The awkward thing about this site is that it offers a binder very different surfaces side by side. The target is the bacterial large ribosomal subunit protein bL28. Its strand residues Gln34 to Leu39 and Gly44 to Met46 present polar groups, backbone and some grease. A helix from Ile56 to Lys62 adds Glu60 and His61, and the loops contribute Asp41, Gly63 and Gly64. Acidic spots sit close to basic ones such as Arg48, so a side chain that suits one patch may clash with the next.

Every structure and binding outcome here was computed by a model, not measured at the bench.

Target sequence: MSRKCAVTGKGVQTGNNVSHANNKSRRRWLPNLQETSLLSDTLGRMVRLRLSTNGIRTIEHKGGLDAALLDIPDARLNQDARRVKKQIQKAIEAKKATA

The binder is a 94-residue helical miniprotein that meets the target through helices 1 and 4. It was the first running best.

Starting binder: PSERRMRREFVHLVRTRLRQVRRRSRAIRRRIDLTERDVDILFGLLLRLYRGGDEGAFDEMIRHLSRRFGRIPREDRRRFRRYLDILHDYFRAQ

The predicted pose of the binder on its target:
Amino acid sequence: MSRKCAVTGKGVQTGNNVSHANNKSRRRWLPNLQETSLLSDTLGRMVRLRLSTNGIRTIEHKGGLDAALLDIPDARLNQDARRVKKQIQKAIEAKKATA
Amino acid sequence: PSERRMRREFVHLVRTRLRQVRRRSRAIRRRIDLTERDVDILFGLLLRLYRGGDEGAFDEMIRHLSRRFGRIPREDRRRFRRYLDILHDYFRAQ
């Protein structure tokens, strides 16, 4: 289960000494993440990612899932988003190889 | 529940495609903001298209979007239909 937004990198923070009583748990740093299904034009299918509202807006403004993932640095993407980005890049390369 | 998710993803799909059309042409020059009324009309047409088998509903969608935001080139209309088919197939399989 992804604990952070796929494209903004916001999620559960890992600070250990935020409070004296080990109150570093889930509640304080959980962004509003929603399971969202987005179309990938390159892959020709819907892709499921956990995204914040800001993440969804970012994808819309960048012109879709493919464009957004290709534009955003890997360091900002969570593991699921990096996997999808790699699939998109591979599909693009495969199309060039057969052209 | 499933319909509510499909409506949300449909709204995202429409917004994204209009922005892509704007990038590819200067035909969509107005602000892209879907009101709740826009969404009610467009989603109702989506359901007529796929649940009702009413192929004319797609043409009505294009007319509504064109009236609201500007002319949509023929190539982009074809792309939009393909994306709606993908969306529908996805939610039908859920």

The mutant with arginine 15 to proline, glutamine 20 to alanine, tyrosine 83 to leucine and glutamine 94 to histidine, set against the running best, was predicted to be a far weaker binder, so the start was kept. In helix 1, Arg15 had paired with the target's Glu60 and Gln20 had hydrogen-bonded to Gly63's backbone. In helix 4, Tyr83 had packed on Leu39 and bonded to Asp41, while Gln94, just beyond, had reached Arg48. The mutant's placement was too uncertain to read new contacts. Proline inside a helix was probably disruptive, though the mutations weren't separated.

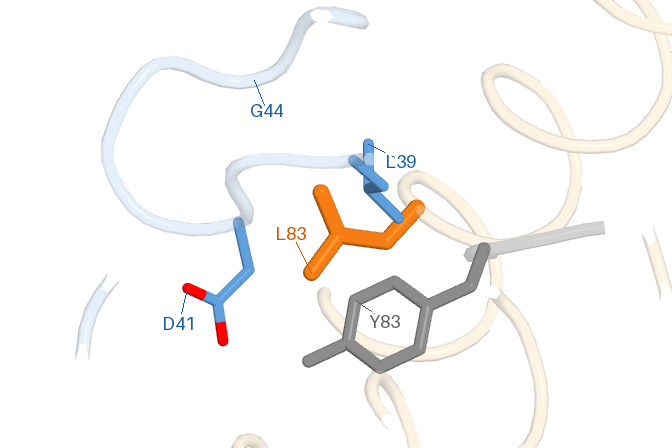
Close-up of tyrosine 83 to leucine, with the old side chain in gray, the new one in orange and the target's Leu39, Asp41 and Gly44 in blue. In every panel, a dashed line is a polar contact in that particular model; the text goes by what most predictions agree on, which may be fewer bonds.

Regarding the target, the mutant with arginine 8 to tyrosine, arginine 17 to histidine and glutamine 20 to methionine was predicted to be about as good a binder as the running best, which stayed in place. All three positions are in helix 1. Residue 8 made only marginal contact either way, and His17 lost Arg17's faint touches on Leu39, Gly63 and Gly64. Met20 gave up the hydrogen bond to Gly63's backbone, as a nonpolar side chain must. The binder's Leu13 now packed on Leu39, which may have compensated.

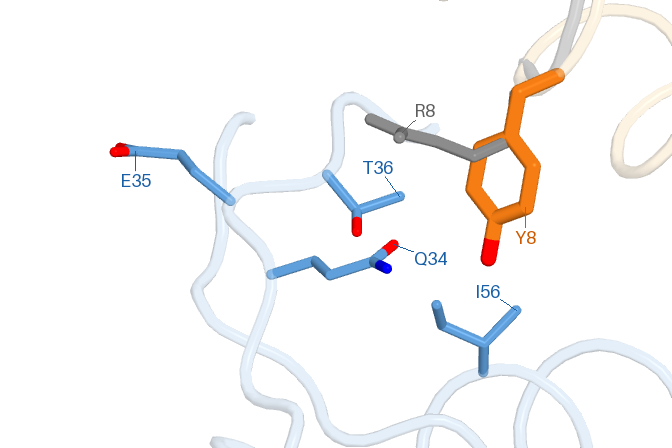
Close-up of arginine 8 to tyrosine, with the target's Gln34, Glu35, Thr36 and Ile56.

Following leucine 13 to isoleucine, glutamine 20 to asparagine, isoleucine 86 to tryptophan and leucine 87 to phenylalanine, predicted binding was greatly reduced, and the mutant was dropped. Helix 4's Ile86 had nestled against the target's Leu39, Gly44, Arg45 and Met46, with Leu87 beside it on Met46. In helix 1, Leu13 had grazed Leu39 and Gln20 had held Gly63. No trustworthy new pose emerged. Tryptophan's bulk may have been too much at position 86, but four mutations came together.

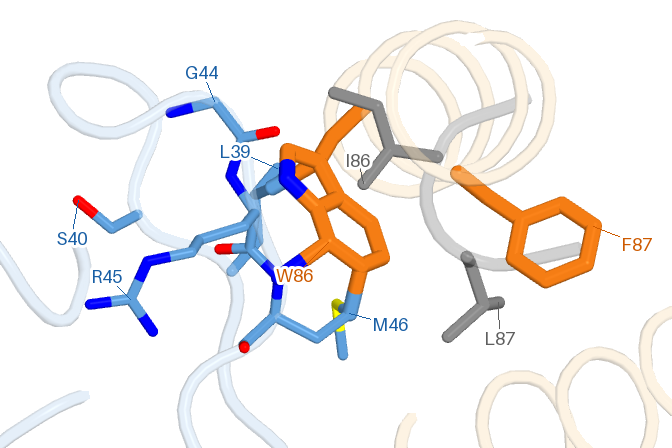
Close-up of isoleucine 86 to tryptophan and leucine 87 to phenylalanine, with the target's Leu39, Ser40, Gly44, Arg45 and Met46.

Next came this binder carrying arginine 17 to glutamate, tyrosine 90 to phenylalanine and glutamine 94 to asparagine, which was predicted to fall far short of the running best, so nothing carried forward. Tyr90, in helix 4, had hydrogen-bonded to the target's Ser37 and Arg48 while packing on Ser37 and Met46; Gln94 had also bonded to Arg48. Phenylalanine keeps the ring but has no hydroxyl for those bonds, a plausible part of the loss. Arg17 in helix 1 had made only faint contacts, and the new arrangement couldn't be read with confidence.

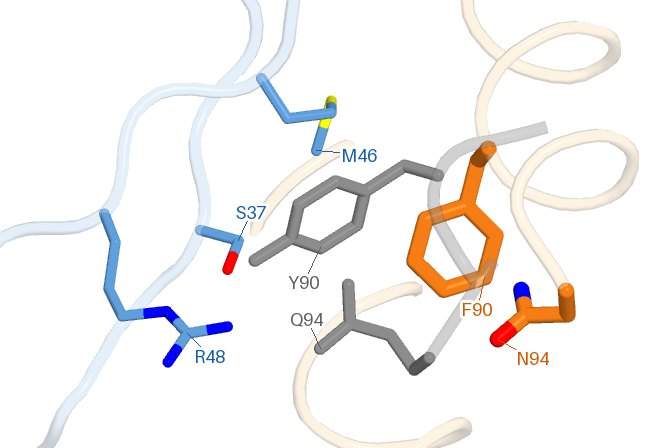
Close-up of tyrosine 90 to phenylalanine and glutamine 94 to asparagine, laid onto the earlier design's pose, with the target's Ser37, Met46 and Arg48.

The outcome of histidine 12 to phenylalanine, arginine 19 to threonine, isoleucine 86 to tryptophan and glutamine 94 to tyrosine was a complex predicted to be heavily destabilized, and the running best stood. Helix 1's His12 had packed on the target's Leu38, Ile56, Ile59 and Glu60, and bonded to Glu60. Phenylalanine can be greasy there but can't make that hydrogen bond, which may have hurt. Arg19 had packed on His61, Ile86 on the strands, and Gln94 had bonded to Arg48. The model gave no dependable replacement contacts.

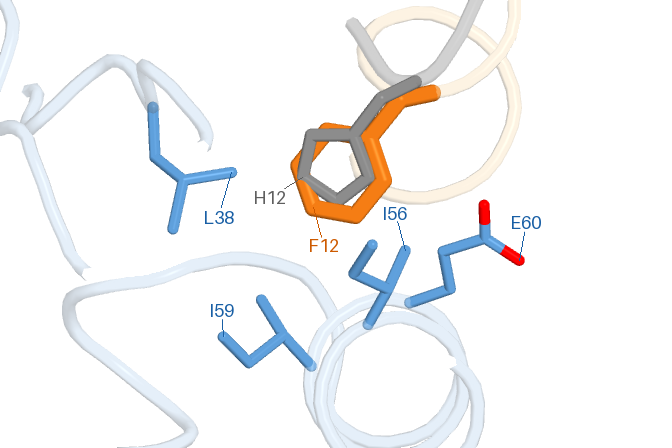
Close-up of histidine 12 to phenylalanine, with the target's Leu38, Ile56, Ile59 and Glu60.

The mutant with arginine 23 to tryptophan, arginine 82 to lysine and leucine 87 to alanine, set against the running best, was predicted to be a far weaker binder and was discarded. In helix 1, Arg23 had hydrogen-bonded to the backbone of the target's His61 and Lys62; Trp23 had no steady contact. In helix 4, Lys82 lost the salt bridge to Asp41, although the binder's Arg79 formed one instead. Ala87 still touched Met46, but Ile86 lost its packing on Arg45 and Met46. Alanine's smaller size may have loosened that patch.

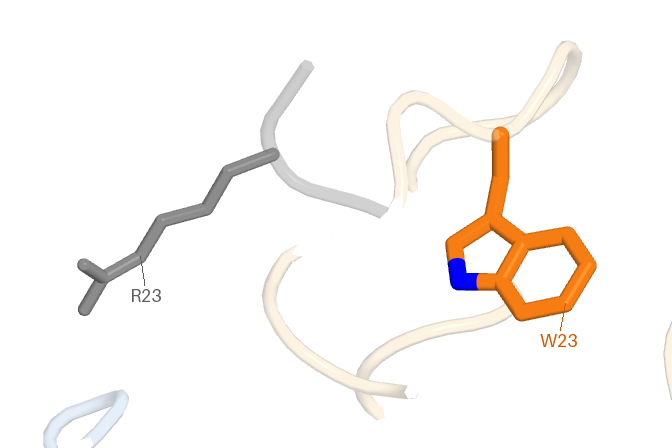
Close-up of arginine 23 to tryptophan, with the old binder laid onto the new pose and no target residue close enough to be drawn.

Regarding the target, the mutant with glutamine 20 to tyrosine, tyrosine 83 to tryptophan, leucine 87 to isoleucine and tyrosine 90 to valine was predicted to be a much worse binder than the running best, which remained. Gln20 had bonded to Gly63's backbone from helix 1. The other three sit in helix 4, where Tyr83 had served Leu39 and Asp41, Leu87 had packed on Met46, and Tyr90 had bonded to Ser37 and Arg48. Valine lacks tyrosine's polar hydroxyl, a likely handicap, but the pose was too uncertain to assign blame.

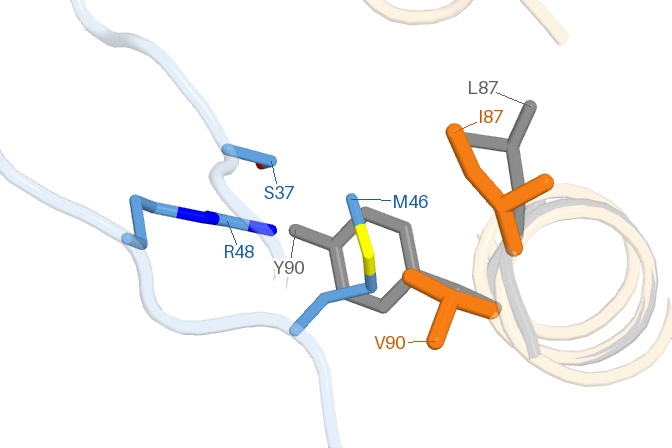
Close-up of tyrosine 90 to valine and leucine 87 to isoleucine, laid onto the earlier design's pose, with the target's Ser37, Met46 and Arg48.

Following threonine 16 to isoleucine, arginine 19 to tyrosine and arginine 74 to glutamate, predicted binding was enhanced, and this mutant became the running best. In helix 1, Thr16 had packed on the target's Gly63, whereas Ile16 packed on Glu60 and Gly64. Arg19 had only packed on His61; Tyr19 covered Glu60 and His61 and hydrogen-bonded to His61. Position 74, in helix 4, had no steady contact before or after. The larger nonpolar surface at 16 and the aromatic ring at 19 probably helped, though their shares can't be split.

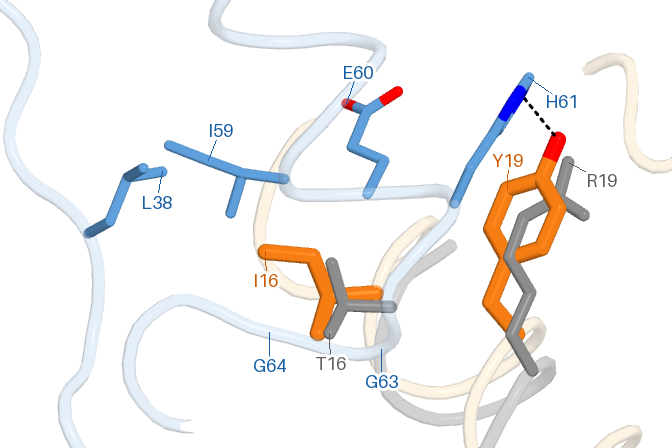
Close-up of threonine 16 to isoleucine and arginine 19 to tyrosine, with the target's Leu38, Ile59, Glu60, His61, Gly63 and Gly64.

Next was this binder carrying arginine 5 to glutamate, arginine 8 to leucine, glutamate 9 to leucine and glutamine 20 to glycine, which was predicted to do far worse than the running best and was set aside. All four sit in helix 1. Glu9 had bonded to the target's Ser37, side chain and backbone, and leucine can't replace those bonds. Glycine likewise has no side chain to reach Gly63. Arg5 had bonded to Ser37 despite lying near the like-charged Arg48, and Arg8 had packed on Gln34. With no confident pose for the mutant, the separate effects stayed hidden.

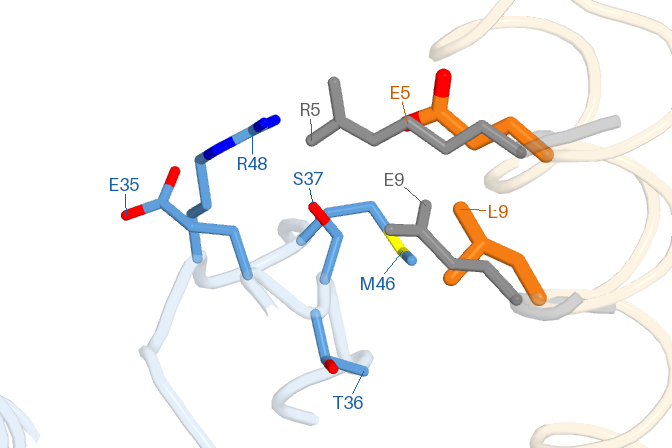
Close-up of glutamate 9 to leucine and arginine 5 to glutamate, with the target's Glu35, Thr36, Ser37, Met46 and Arg48.

The outcome of arginine 8 to asparagine, leucine 13 to tyrosine and isoleucine 16 to tryptophan was a complex predicted to be strongly destabilized, so the running best was unchanged. These are helix 1 positions too. Arg8 had packed on the target's Gln34, Leu13 had brushed Leu39, and Ile16 had packed on Glu60 and Gly64. The new side chains could not be placed reliably. Two much bulkier aromatics may have crowded the interface, but that is only an inference.

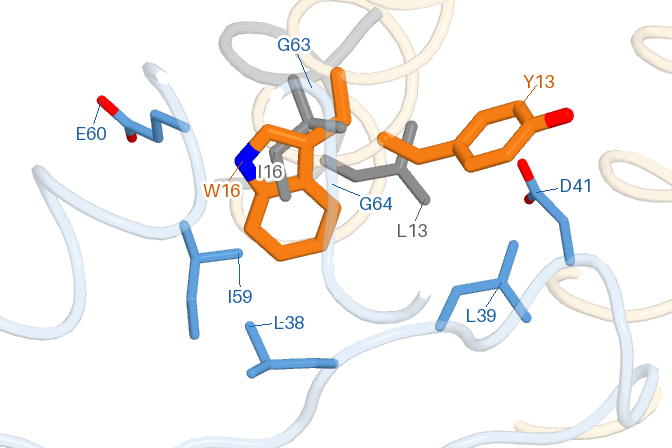
Close-up of isoleucine 16 to tryptophan and leucine 13 to tyrosine, with the target's Leu38, Leu39, Asp41, Ile59, Glu60, Gly63 and Gly64.

The mutant with arginine 5 to glutamine, arginine 23 to tyrosine, leucine 87 to phenylalanine and phenylalanine 91 to valine, set against the running best, was predicted to be a stronger binder and replaced it. In helix 1, Gln5 swapped a bond to the target's Ser37 for one to Glu35's backbone, and removed a positive charge from near Arg48, which plausibly helped. Tyr23 kept the bond to His61's backbone and packed on His61 and Gly63 instead of Lys62. In helix 4, Phe87 still packed on Met46, and residue 91 had no steady contact.

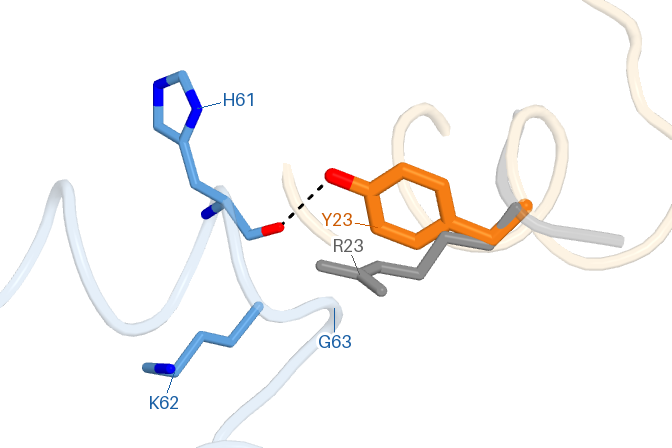
Close-up of arginine 23 to tyrosine, with the target's His61, Lys62 and Gly63.

Regarding the target, the mutant with arginine 17 to phenylalanine, serine 25 to alanine and arginine 31 to proline was predicted to be a better binder than the running best, and it took over. Positions 17 and 25 are in helix 1 and 31 is in a loop. None had steady target contact before or after, so the contacts don't explain the gain.

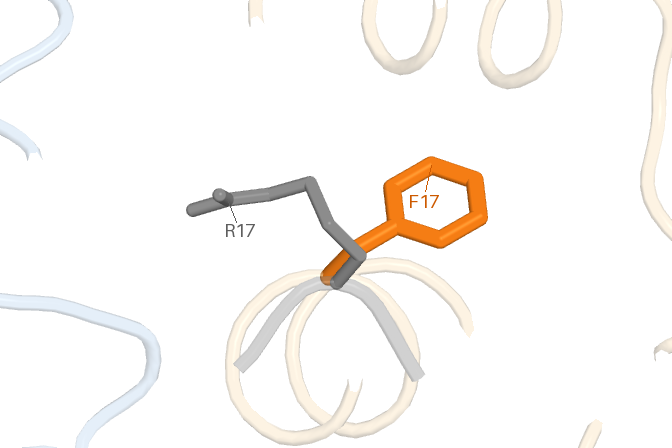
Close-up of arginine 17 to phenylalanine, with no target residue close enough to be drawn.

Following glutamine 5 to histidine, tyrosine 19 to asparagine and tyrosine 23 to aspartate, predicted binding was essentially unaltered, and the running best was retained. All three lie in helix 1. His5 lost the bond to Glu35's backbone, and Asp23 only skimmed the target's His61 where Tyr23 had bonded and packed. Asn19 gave up His61 but bonded to Glu60's backbone, a polar substitute that may have softened the loss.

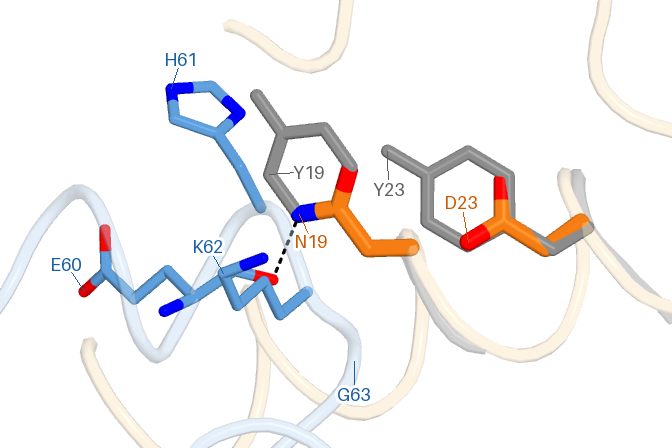
Close-up of tyrosine 19 to asparagine and tyrosine 23 to aspartate, with the target's Glu60, His61, Lys62 and Gly63.

Next was this binder carrying tyrosine 19 to threonine, arginine 82 to histidine and tyrosine 90 to tryptophan, which was predicted to roughly match the running best and was not adopted. Thr19, in helix 1, only grazed the target's Glu60, His61 and Gly63. In helix 4, His82 lost the salt bridge to Asp41, while Trp90 lost the bond to Ser37 but still packed on Ser37 and Met46. Keeping a large aromatic at 90 may have offset some losses; the contacts alone don't account for the tie.

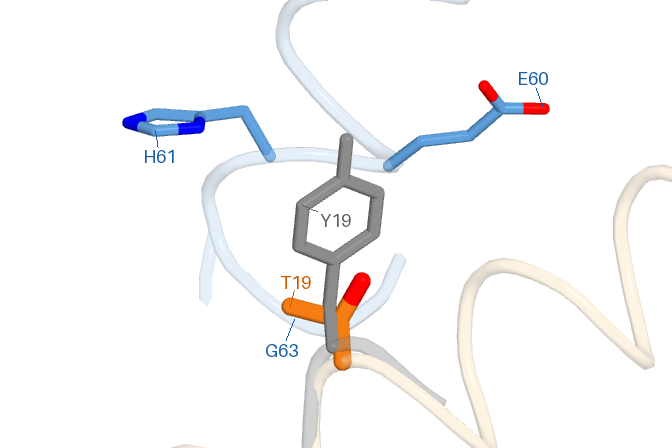
Close-up of tyrosine 19 to threonine, with the target's Glu60, His61 and Gly63.

The outcome of histidine 12 to glutamine, isoleucine 86 to phenylalanine and tyrosine 90 to leucine was a complex predicted to be much less stable, and the mutant was rejected. In helix 1, Gln12 traded its bond to the target's Glu60 for one to Thr36 and lost packing on Leu38. In helix 4, Phe86 no longer packed on Arg45, and Leu90 kept Met46 but not Ser37. Leucine has no polar group to bond Ser37, a likely contributor. The binder's Tyr83 also lost its bond to Asp41, and Phe87 its packing on Met46.

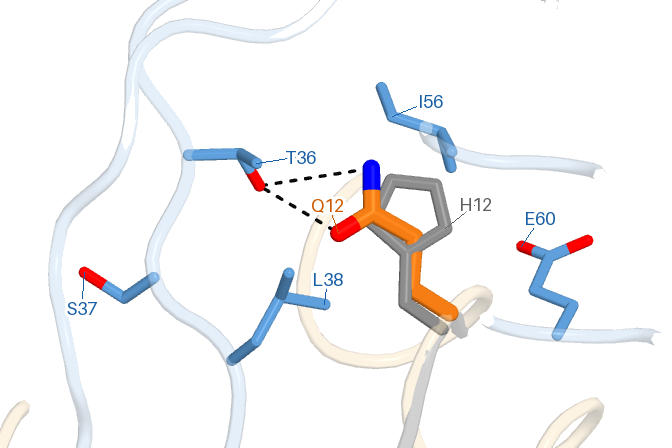
Close-up of histidine 12 to glutamine, with the target's Thr36, Ser37, Leu38, Ile56 and Glu60.

The mutant with glutamine 5 to aspartate, tyrosine 19 to leucine, tyrosine 83 to isoleucine and tyrosine 90 to leucine, set against the running best, was predicted to be a far weaker binder and went no further. In helix 1, Asp5 lost steady contact and Leu19 kept only Glu60. In helix 4, Ile83 still packed on the target's Leu39 but lost Asp41, and Leu90 packed on Arg45 and Met46 without bonding to Ser37. Three tyrosines became purely nonpolar residues, so lost hydrogen bonding is a reasonable suspect.

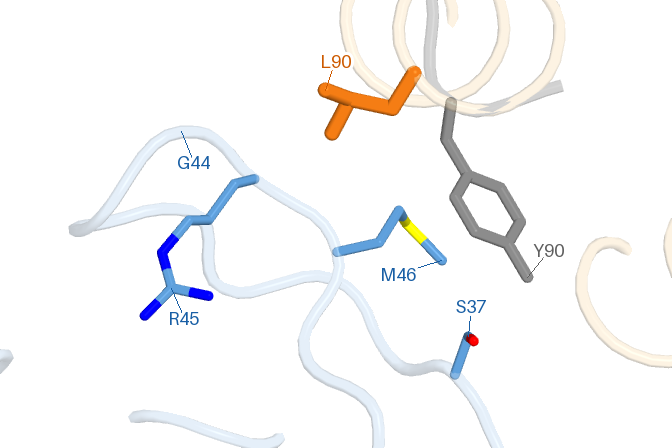
Close-up of tyrosine 90 to leucine, with the target's Ser37, Gly44, Arg45 and Met46.

Regarding the target, the mutant with glutamate 9 to aspartate, alanine 25 to serine and aspartate 89 to arginine was predicted to be about as good a binder as the running best, which was kept. Asp9, in helix 1, still bonded to the backbone of the target's Ser37 and packed on that residue, consistent with the acid group being retained. Residue 25 stayed out of contact, and helix 4's Arg89 merely skimmed Gly44. Tyr83 lost its bond to Asp41, without a clear predicted cost.

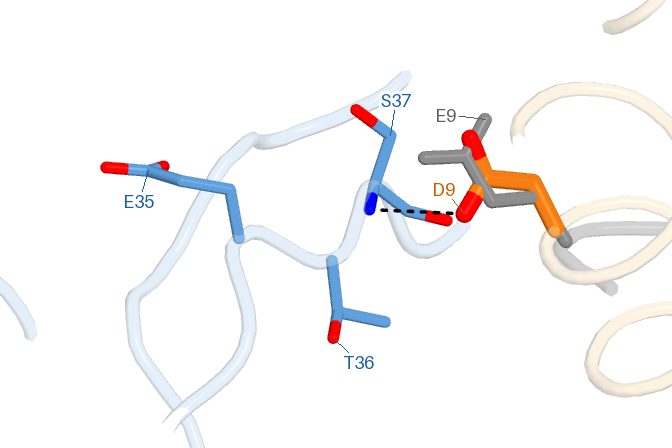
Close-up of glutamate 9 to aspartate, with the target's Glu35, Thr36 and Ser37.

The overall best was therefore the mutant that added phenylalanine 17, alanine 25 and proline 31 to the earlier gains. It was predicted to bind far better than the start, with a confident modelled interface.

Best binder: PSERQMRREFVHLVRIFLYQVRYRARAIRRPIDLTERDVDILFGLLLRLYRGGDEGAFDEMIRHLSRRFGRIPEEDRRRFRRYLDIFHDYVRAQ

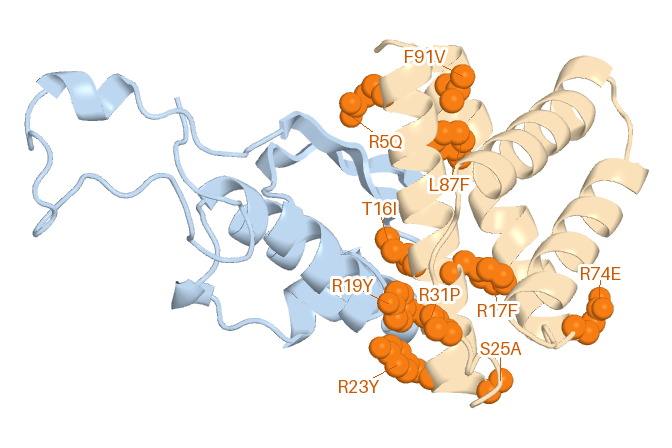
The whole final complex, with the target in pale blue, the binder in pale orange and the side chains that differ from the start as orange spheres.

So what does this target want? On helix 1, the predictions favor an acid at position 9 for Ser37, histidine at 12 for Leu38, Ile56 and Glu60, and a mid-sized nonpolar residue at 16. Arg15 pairs with Glu60, and the only change tried there, proline, came in a much weaker group. Tyrosines at 19 and 23 arrived with gains around His61, yet both positions tolerated some polar replacements. Glutamine at 20 suits Gly63's backbone, though methionine was tolerated in one group. Glutamine at 5 was favored over arginine in a grouped change; both acids tried there came in much weaker groups.

On helix 4, the predictions favor tyrosine at 83 for Leu39 and Asp41, isoleucine at 86 against the strands, and a large aromatic at 90 near Ser37 and Met46. Phenylalanine at 87 appeared in both a failed group and a successful one, so its neighbors seem to matter. Arg82 suits Asp41, but histidine there was tolerated.

I'd avoid proline within helix 1, tryptophan at 16 or 86, and small or purely aliphatic replacements at 90. Since mutations were always tested in groups, treat these as leanings, not rules.